Student: The target is RelE, a bacterial toxin that cuts messenger RNA at the ribosome. I have its sequence and that of a small helical binder to start from.
Target sequence: MRVFKNKWFARWARLEDVTDSALLQTAAEIVAGQVEADLGGCLFKKRLAREGSGKRSGYRVLIGYKKPKAERIVFLYAFAKNVRANISDKEVEALSLVAEAFVAATDAQVSLLLKEGSIVEVQHHE
Starting binder: SVKEKRKEAIKELKEVLEVIEEYIEENGSGDYLREYYMELEIFYYFLYFFPEGGFLSEEQKERFIDILIELFKETLEELEEVLKEREE

In silico complex, binder last:
Amino acid sequence: MRVFKNKWFARWARLEDVTDSALLQTAAEIVAGQVEADLGGCLFKKRLAREGSGKRSGYRVLIGYKKPKAERIVFLYAFAKNVRANISDKEVEALSLVAEAFVAATDAQVSLLLKEGSIVEVQHHE
Amino acid sequence: SVKEKRKEAIKELKEVLEVIEEYIEENGSGDYLREYYMELEIFYYFLYFFPEGGFLSEEQKERFIDILIELFKETLEELEEVLKEREE
């Protein structure tokens, strides 16, 4: 399984000091079925712990992924609960378009997105 | 075209964000105004970081942009109503 983040999420993660290691752990939990909400259209909401914070004050991440075999997962958007209570139905609709398109993309299309810098692959940095 | 529509939406939204920033600097934000600002900023970043080559078809790109434009206009209308009520 390959894990990706879009350009916006990558910038957000850098600014919030959310590591690729934390995203890989989050992706593993998602594959195990541990999600906060199934929003439909291949879009899921998942809690992400904030360093030094409890779950109630952590982040929420929005992820594109398709069951039953998750060959790839993409992190699309995130927010801190102490900054935003939730996302709107319209935001869910917009994110679902991107999620469904990414899930349906061919491996060649994913390679082009990587080359263009539209997505970044999440990897262990050792 | 999709590119022109995106460019115009980015320009409009940036101008709105700047107006709200100036208002907050002069008058304070309260909890409500900062939430509206952040929501609008999200729409700006989705438009700005929109993958041009991407995996979306031209129709999907247009729909995505149309949804974002609708969202920021609805958000602005809600903000204007809230500001109007607080003046009274």
What does the binder's site look like?

Tutor: Much of it is a target helix with a greasy face: Ala94, Leu97, Val98, Ala101 and Phe102, with Leu112 and Leu113 nearby. Around that lie charges, including Arg11, Arg84, Lys90, Glu91 and Glu93, and the aromatic Trp8. The starting binder sets Phe55 and Phe64 against the greasy face, while its Arg63 and Glu70 form salt bridges with the target's Glu93 and Lys90. Everything we discuss, structures and binding outcomes alike, is computed from predictions; none of it has been measured.

Student: The first mutant combines Leu56 to Phe, Ile67 to Glu and Leu68 to Met. In the starting binder, Leu56 touches the target's Ala101, Ile67 lies against Glu93 and Ala94, and Leu68 just grazes Ala94. What's the verdict?

Tutor: Unfavourable, with weaker predicted binding, so the starting design remains the best design so far. The model settles on no trustworthy pose, so new contacts can't be read. One likely problem is Glu67, which would bring negative charge near the target's Glu93.

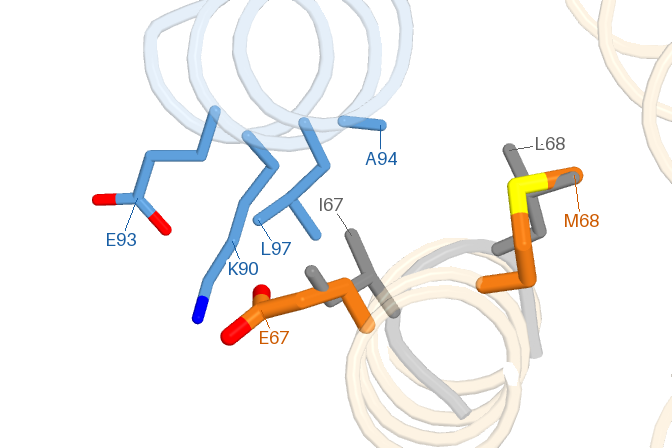
Close-up of Ile67 to Glu and Leu68 to Met near target residues Lys90, Glu93, Ala94 and Leu97, with the old side chains gray, the new ones orange and the target's residues blue. Only one of the repeated predictions is pictured each time, with dashes for its possible hydrogen bonds; a bond that most other predictions lack is treated as absent in the text.

Student: Next, Phe43 to Ile, Tyr45 to Glu and Phe64 to Leu. Phe43 sits against the target's Glu91, Tyr45 against Trp8, and Phe64 against Ala94, Leu97 and Val98. Would you expect this to destabilise the complex?

Tutor: No, the complex is predicted to be much more stable, and this mutant becomes the best design so far. Glu45 now hydrogen-bonds to the target's Trp8, Leu64 keeps Ala94 and Val98, and Ile43 has no lasting contact. Perhaps the smaller, still greasy Leu64 suits the helix, but the three mutations can't be separated.

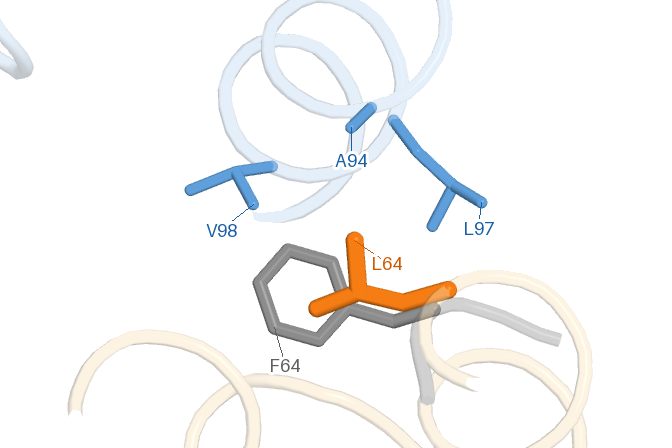
Close-up of Phe64 to Leu with target residues Ala94, Leu97 and Val98.

Student: From there, Phe46 to Trp, Phe50 to Trp and Gln60 to Glu. Phe46 touches the target's Tyr77 and Leu95, Phe50 touches Trp8, Leu95 and Val98, and Gln60 touches Leu97. True or false: binding changes very little?

Tutor: False; binding is predicted to deteriorate, and the best design stands. Trp46 keeps only Leu95, Trp50 only Val98, and Glu60 merely brushes Leu97. The bulkier tryptophans may fit less well here.

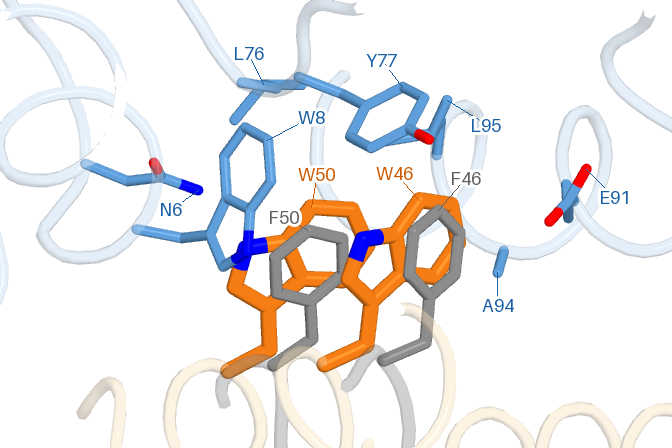
Close-up of Phe46 to Trp and Phe50 to Trp with target residues Asn6, Trp8, Leu76, Tyr77, Glu91, Ala94 and Leu95.

Student: Good or bad for binding: Glu45 to Pro, Phe50 to Asn and Gln60 to Ala together? Glu45 hydrogen-bonds to the target's Trp8, and Phe50 and Gln60 have the contacts you just described being lost.

Tutor: Bad, by prediction; the best design is unchanged. Pro45 and Asn50 make no steady contact, and Ala60 only skims Leu97. The binder shifts, bringing Ile43 to Ala94, Pro51 to Leu112 and Phe55 to Ala105. Those gains apparently don't compensate, perhaps because small, polar Asn50 can't replace a greasy ring.

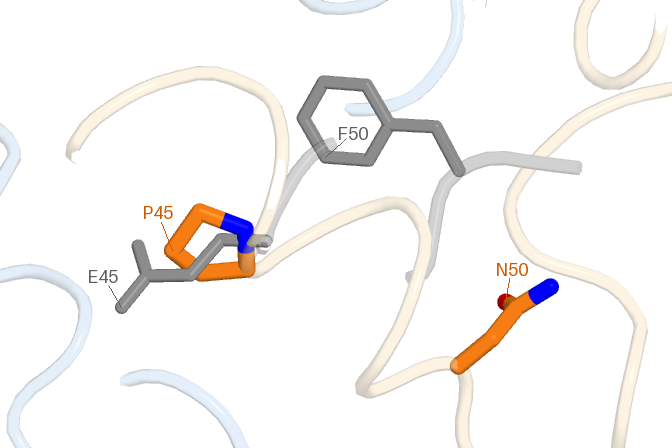
Close-up of Phe50 to Asn and Glu45 to Pro, with the old binder laid onto the new pose and no target residue close enough to be drawn.

Student: Now Glu39 to Asp, Phe55 to His and Ile67 to His. Glu39 has a salt bridge with the target's Arg84, though Glu91 is close too. Phe55 reaches Val98, Ala101, Phe102 and Leu113; Ile67 lies on Lys90 and Glu93. What's the verdict?

Tutor: Unfavourable, with much weaker predicted binding; the best design stays. Asp39 loses the salt bridge and only grazes Tyr77, His55 is left with Ala104, and His67 with Glu93. Arg63 also loses Leu97. Polar His55 is probably a poor match for that greasy pocket.

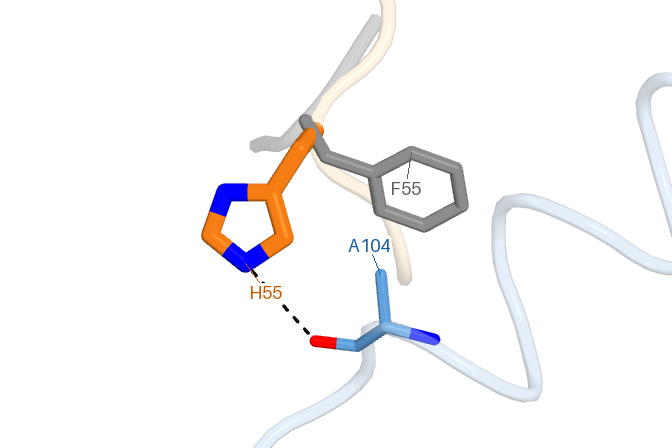
Close-up of Phe55 to His with target residue Ala104, the old binder laid onto the new pose.

Student: Would you expect Phe50 to Met, Ile67 to Glu, Glu70 to Asp and Leu71 to Val to destabilise the complex? Phe50 and Ile67 still have their contacts in the best design, Glu70 has a salt bridge with the target's Lys90, and Leu71 lies along Lys90 and Glu91.

Tutor: Yes, the complex is predicted to be strongly destabilised, so nothing carries forward. The pose is too uncertain to give contacts. Glu67 again suggests repulsion from the target's Glu93, but any of the four could contribute.

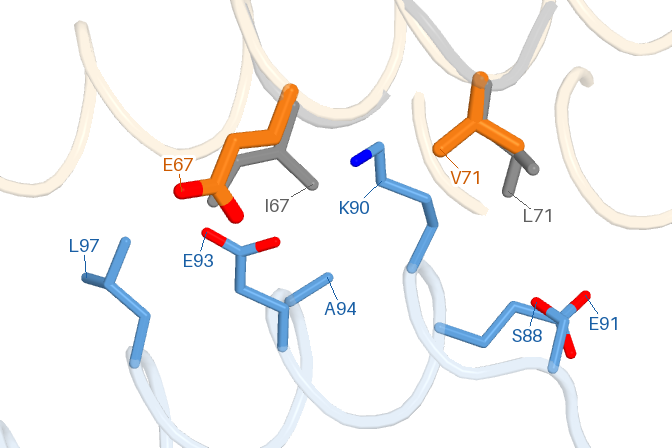
Close-up of Ile67 to Glu and Leu71 to Val, laid onto the earlier design's pose, with target residues Ser88, Lys90, Glu91, Glu93, Ala94 and Leu97.

Student: True or false: Glu45 to Gln, Phe49 to Ile, Phe55 to Ala and Leu64 to Ile change binding very little? Glu45 and Phe49 both meet the target's Trp8, Phe55 fills the pocket around Ala101 and Phe102, and Leu64 touches Ala94 and Val98.

Tutor: False; binding is predicted to deteriorate badly, and the best design holds. Ile49 keeps Trp8, but Gln45 scarcely reaches it. Ala55 only skims Ala101, Ala105, Gln109 and Leu113, while Ile64 moves to Leu97 and Gln60 loses that residue. Ala55 is probably too small to fill the space Phe55 occupied.

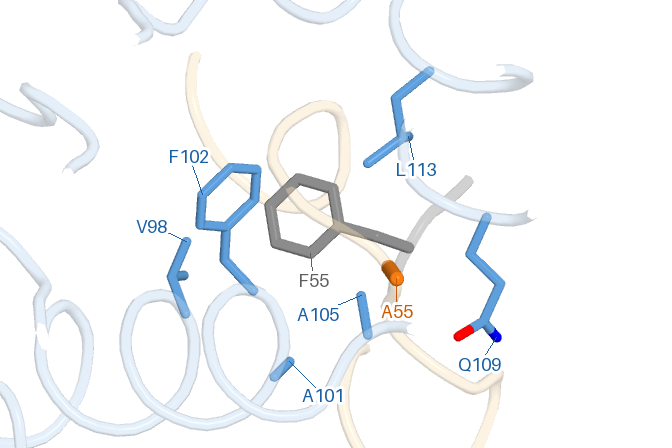
Close-up of Phe55 to Ala with target residues Val98, Ala101, Phe102, Ala105, Gln109 and Leu113.

Student: Good or bad for binding: Ile42 to His, Glu45 to Met, Leu56 to Asn and Ile67 to Glu? Ile42 lies against the target's Arg84, Glu45 bonds to Trp8, Leu56 grazes Leu97 and Ala101, and Ile67 covers Lys90 and Glu93.

Tutor: Bad, and by a wide margin in the prediction; the best design remains. No reliable pose emerges, so the new contacts are unknown. Met45 can't supply Glu45's side-chain hydrogen bond, which may be part of the loss.

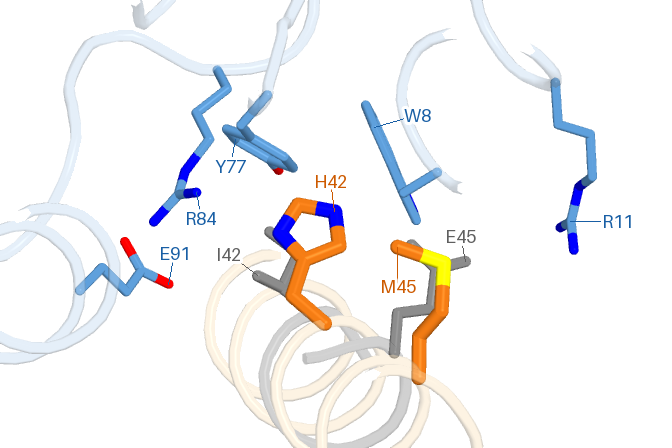
Close-up of Ile42 to His and Glu45 to Met, laid onto the earlier design's pose, with target residues Trp8, Arg11, Tyr77, Arg84 and Glu91.

Student: What's the verdict on Phe50 to Asp, Phe55 to Val and Ile67 to Phe? The first touches the target's Trp8, Leu95 and Val98, the second Val98, Ala101, Phe102 and Leu113, and the third Lys90 and Glu93.

Tutor: Unfavourable, with far weaker predicted binding, and the best design is kept. Again the pose can't be trusted. Asp50 would place a charge where a greasy ring had been, a plausible cost, though not one we can isolate.

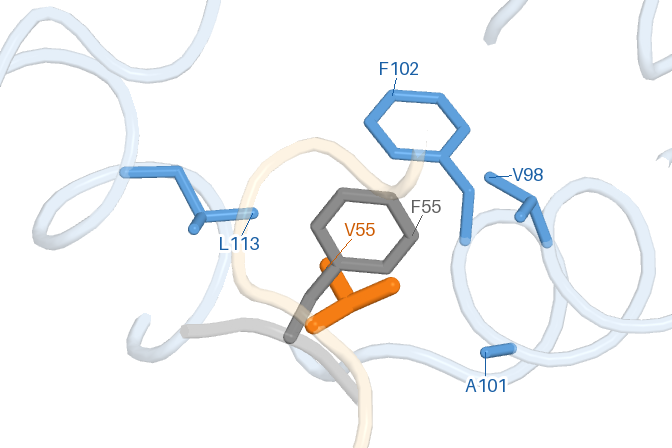
Close-up of Phe55 to Val with target residues Val98, Ala101, Phe102 and Leu113.

Student: Would Glu39 to Ser, Arg63 to Tyr and Glu70 to Met destabilise the complex? Glu39 and Glu70 have salt bridges with the target's Arg84 and Lys90, and Arg63 lies on Leu97.

Tutor: Yes, strongly, according to the prediction, so the best design doesn't change. Ser39 just brushes Arg84, Tyr63 hydrogen-bonds to Glu93, and Met70 still covers Lys90, which Ile67 no longer touches. Losing two negative charges opposite positive target residues likely hurts.

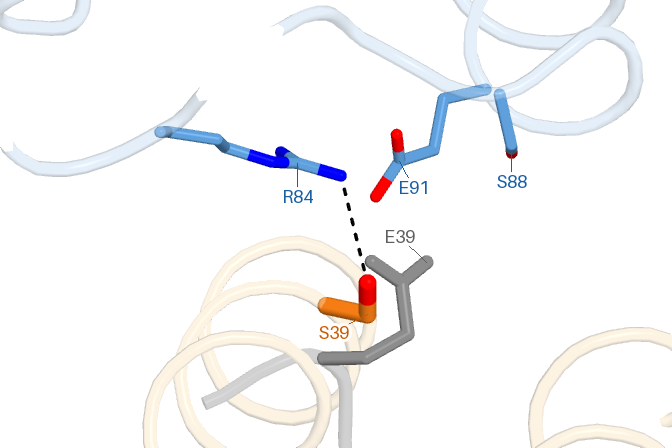
Close-up of Glu39 to Ser with target residues Arg84, Ser88 and Glu91.

Student: True or false: Phe49 to Leu, Phe50 to Ser, Gln60 to Ile and Leu71 to Ile make little difference? Phe49 and Phe50 both touch the target's Trp8, Phe50 also Leu95 and Val98, Gln60 touches Leu97, and Leu71 touches Lys90 and Glu91.

Tutor: False; binding is predicted to be much worse, and the best design stays put. Ile60 and Ile71 keep their predecessors' contacts, and Phe55 gains Gln109, but Leu49 and Ser50 have no steady contact. Losing two aromatic rings there is the likelier trouble.

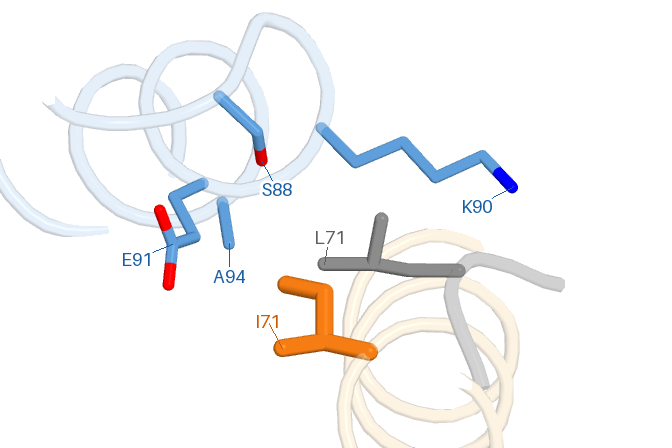
Close-up of Leu71 to Ile with target residues Ser88, Lys90, Glu91 and Ala94.

Student: Good or bad for binding: Tyr36 to Leu, Gly53 to Thr, Gly54 to Leu and Leu71 to Ile? Tyr36 has no steady contact. Gly53 grazes the target's Leu113, Glu116 and Ser118, Gly54 grazes Leu113, and Leu71 is as before.

Tutor: Good: binding is predicted to improve, and this is now the best design so far. Thr53 rests on Leu113, Leu54 reaches Val98, Ala101 and Leu113, and Ile71 keeps its contacts. Leu36 still has none, while Glu35 gains Arg84. Greasy Leu54 probably adds cover that glycine couldn't, though the mutations came together.

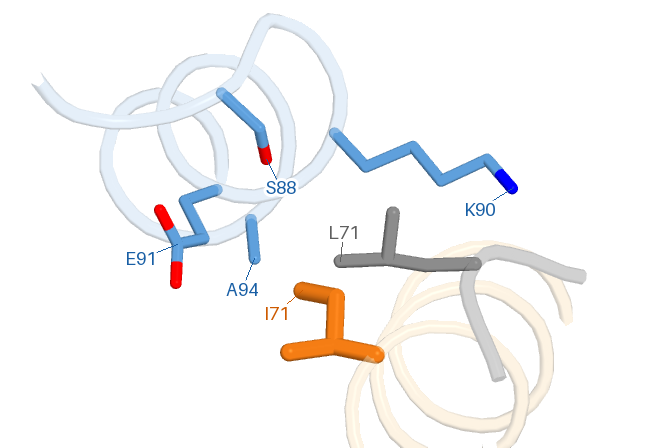
Close-up of Leu71 to Ile with target residues Ser88, Lys90, Glu91 and Ala94.

Student: On that design, Met38 to Lys, Phe46 to Asn, Glu70 to Asp and Glu74 to Gln. Met38 lies on the target's Trp8 and Trp12, with its backbone hydrogen-bonded to Trp8. Phe46 touches Leu95 and Val98, and Glu70 and Glu74 both pair with Lys90. What's the verdict?

Tutor: Unfavourable, with much weaker predicted binding; the best design stands. Lys38, Asn46 and Gln74 have no steady contact, and Asp70 touches Lys90 without a salt bridge. Glu39 loses its bridge to Arg84, and Leu64 loses Val98. Swapping greasy side chains for polar ones at 38 and 46 likely contributes.

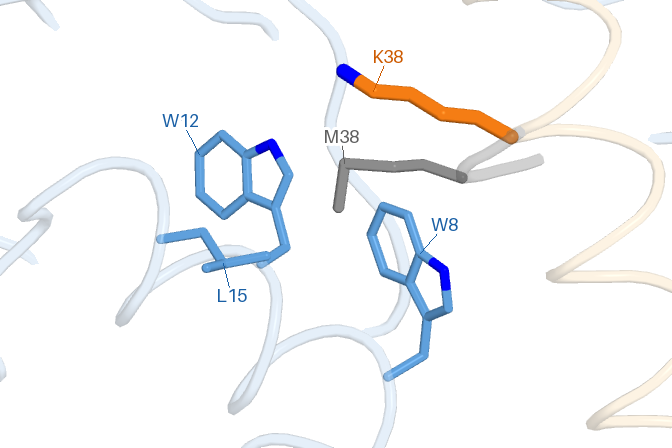
Close-up of Met38 to Lys with target residues Trp8, Trp12 and Leu15.

Student: Would Glu35 to Ala, Ile42 to Pro and Ile71 to Leu destabilise the complex? Glu35 touches the target's Val83 and Arg84, Ile42 Trp8 and Tyr77, and Ile71 Lys90 and Glu91.

Tutor: Yes, the prediction is of a much less stable complex, and the best design is retained. Pro42 and Leu71 keep those contacts, but Ala35 only skims Val83. Elsewhere, Phe46 loses Val98 and Phe49 loses Ser118. Ala35's missing size and charge may matter, but the contacts don't fully explain so large a drop.

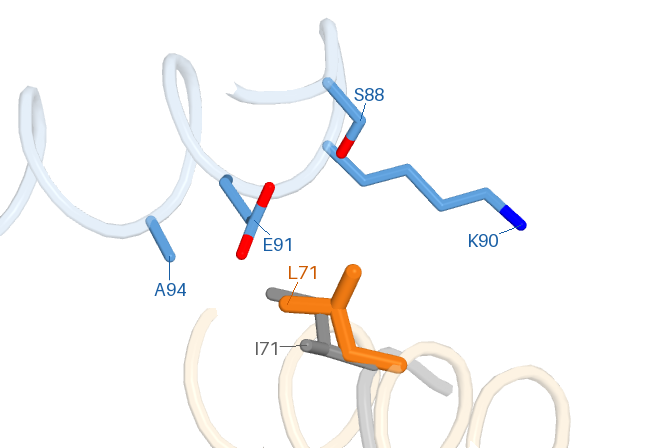
Close-up of Ile71 to Leu with target residues Ser88, Lys90, Glu91 and Ala94.

Student: True or false: Glu39 to Val, Glu45 to Gly, Phe49 to Tyr and Ile67 to Asn barely alter binding? Glu39 pairs with the target's Arg84 and Glu45 with Arg11, Glu45 also meeting Lys7 and Trp8. Phe49 touches Lys7 and Ser118, and Ile67 Lys90 and Glu93.

Tutor: False; binding is predicted to deteriorate greatly, leaving the best design as it was. The pose is unreliable, so there are no new contacts to describe. Val39 and Gly45 can't form the old salt bridges, a likely part of the cost.

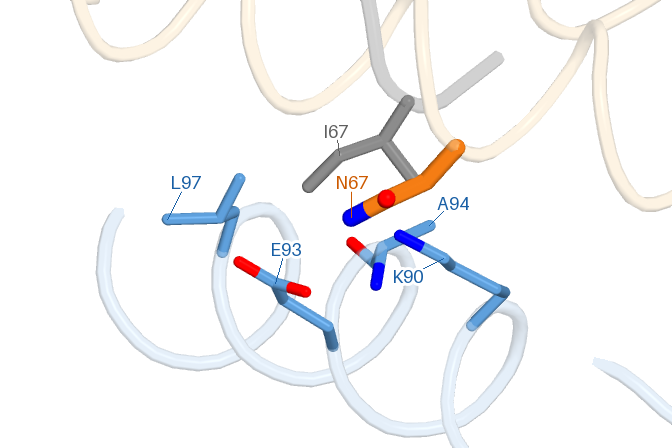
Close-up of Ile67 to Asn with target residues Lys90, Glu93, Ala94 and Leu97.

Student: Good or bad for binding: Thr53 to Leu, Ile67 to Trp, Glu70 to Asp and Ile71 to Lys? Thr53 rests on the target's Leu113, Ile67 on Lys90 and Glu93, and Ile71 on Lys90 and Glu91, with Glu70 paired to Lys90.

Tutor: Bad, with a large predicted loss, so the best design is unchanged. There's no dependable pose. Trp67 may simply be too bulky, but the other three mutations cloud that.

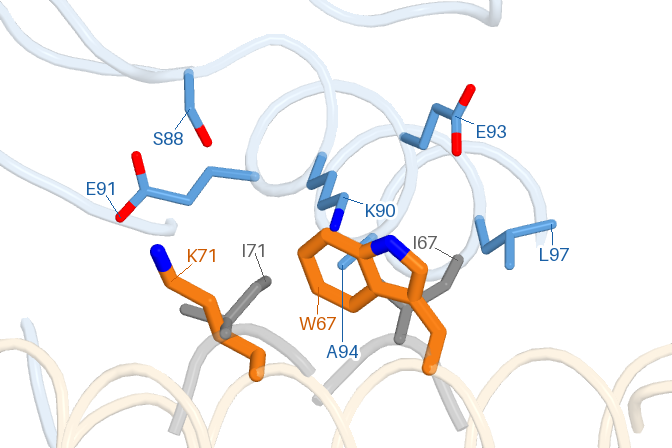
Close-up of Ile67 to Trp and Ile71 to Lys with target residues Ser88, Lys90, Glu91, Glu93, Ala94 and Leu97.

Student: What's the verdict on Glu15 to Lys, Ile42 to Gly, Phe55 to Pro and Ile67 to Leu? Glu15 has no steady contact, Ile42 touches the target's Trp8 and Tyr77, Phe55 now touches Gln109 and Leu112, and Ile67 is as before.

Tutor: Favourable: binding is predicted to improve, making this the new best design. Lys15 still has no contact and Gly42 only grazes Trp8. Pro55 meets Ala101, Ala104, Ala105 and Gln109, and Leu67 adds Ala94 to Lys90 and Glu93. Glu35 gains a hydrogen bond to Tyr77, Met38 gains Leu15 and Thr53 gains Gln109, while Glu45, Phe46 and Phe49 each lose a contact. Greasy contact from Pro55 and Leu67 may outweigh those losses, but no single mutation can take the credit.

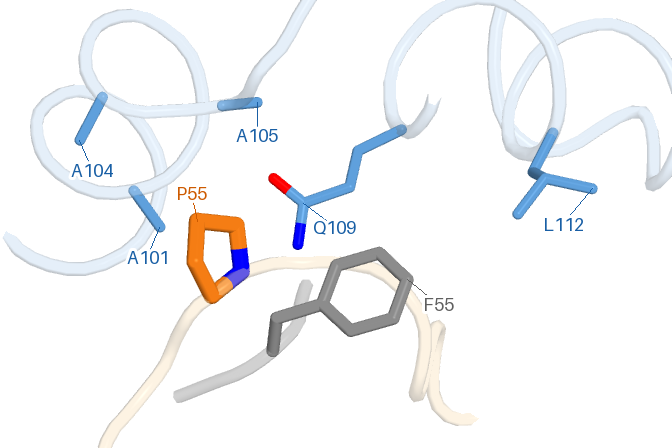
Close-up of Phe55 to Pro with target residues Ala101, Ala104, Ala105, Gln109 and Leu112.

Student: So which design is best overall?

Tutor: That last one, predicted to bind far better than the starting design, with a confidently modelled interface.
Final binder: SVKEKRKEAIKELKKVLEVIEEYIEENGSGDYLRELYMELEGIYEFLYFFPETLPLSEEQKERLIDLLIEIFKETLEELEEVLKEREE

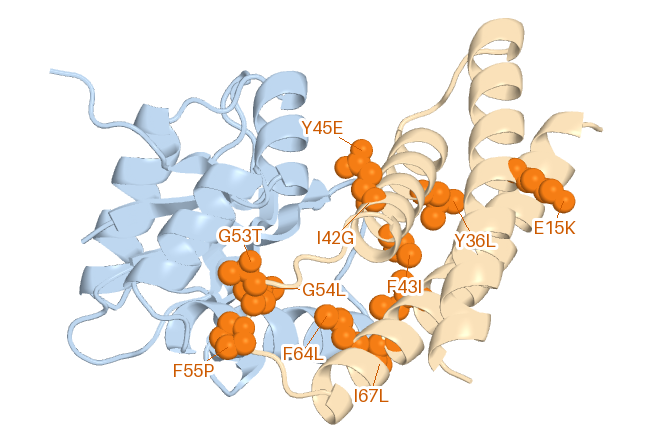
The whole final complex, with the target pale blue, the binder pale orange and the side chains that differ from the start shown as orange spheres.

Student: What does this target want from a binder, then?

Tutor: The predictions favor greasy, medium-sized side chains over the target's helix: Leu64 near Ala94, Leu97 and Val98, and Leu67 beside Ala94. At 67, Ile also serves, while Glu, His, Asn, Phe and Trp appear only in poorer mutants. At 71, Leu and Ile keep the same contacts, so neither is clearly preferred.

In the loop, they favor Leu54 and Thr53 by Leu113, with Pro55 against the alanines. Phe55 also works in earlier designs, whereas His, Ala and Val there accompany losses. Met38 suits the greasy area around Trp8, Trp12 and Leu15; Lys38 comes with a loss.

Around the edge, they favor acids facing the target's positive charges: Glu39 to Arg84, Glu41 to Arg11, and Glu70 and Glu74 near Lys90. Shortening Glu39 or Glu70 to Asp, or removing the charge, appears only in weaker mutants. Arg63 complements Glu93.

What to avoid is polar or charged groups in greasy contacts, bulky rings at 67, and acids facing Glu93. Since every mutant combines several mutations, these are leanings, not proof about any single position.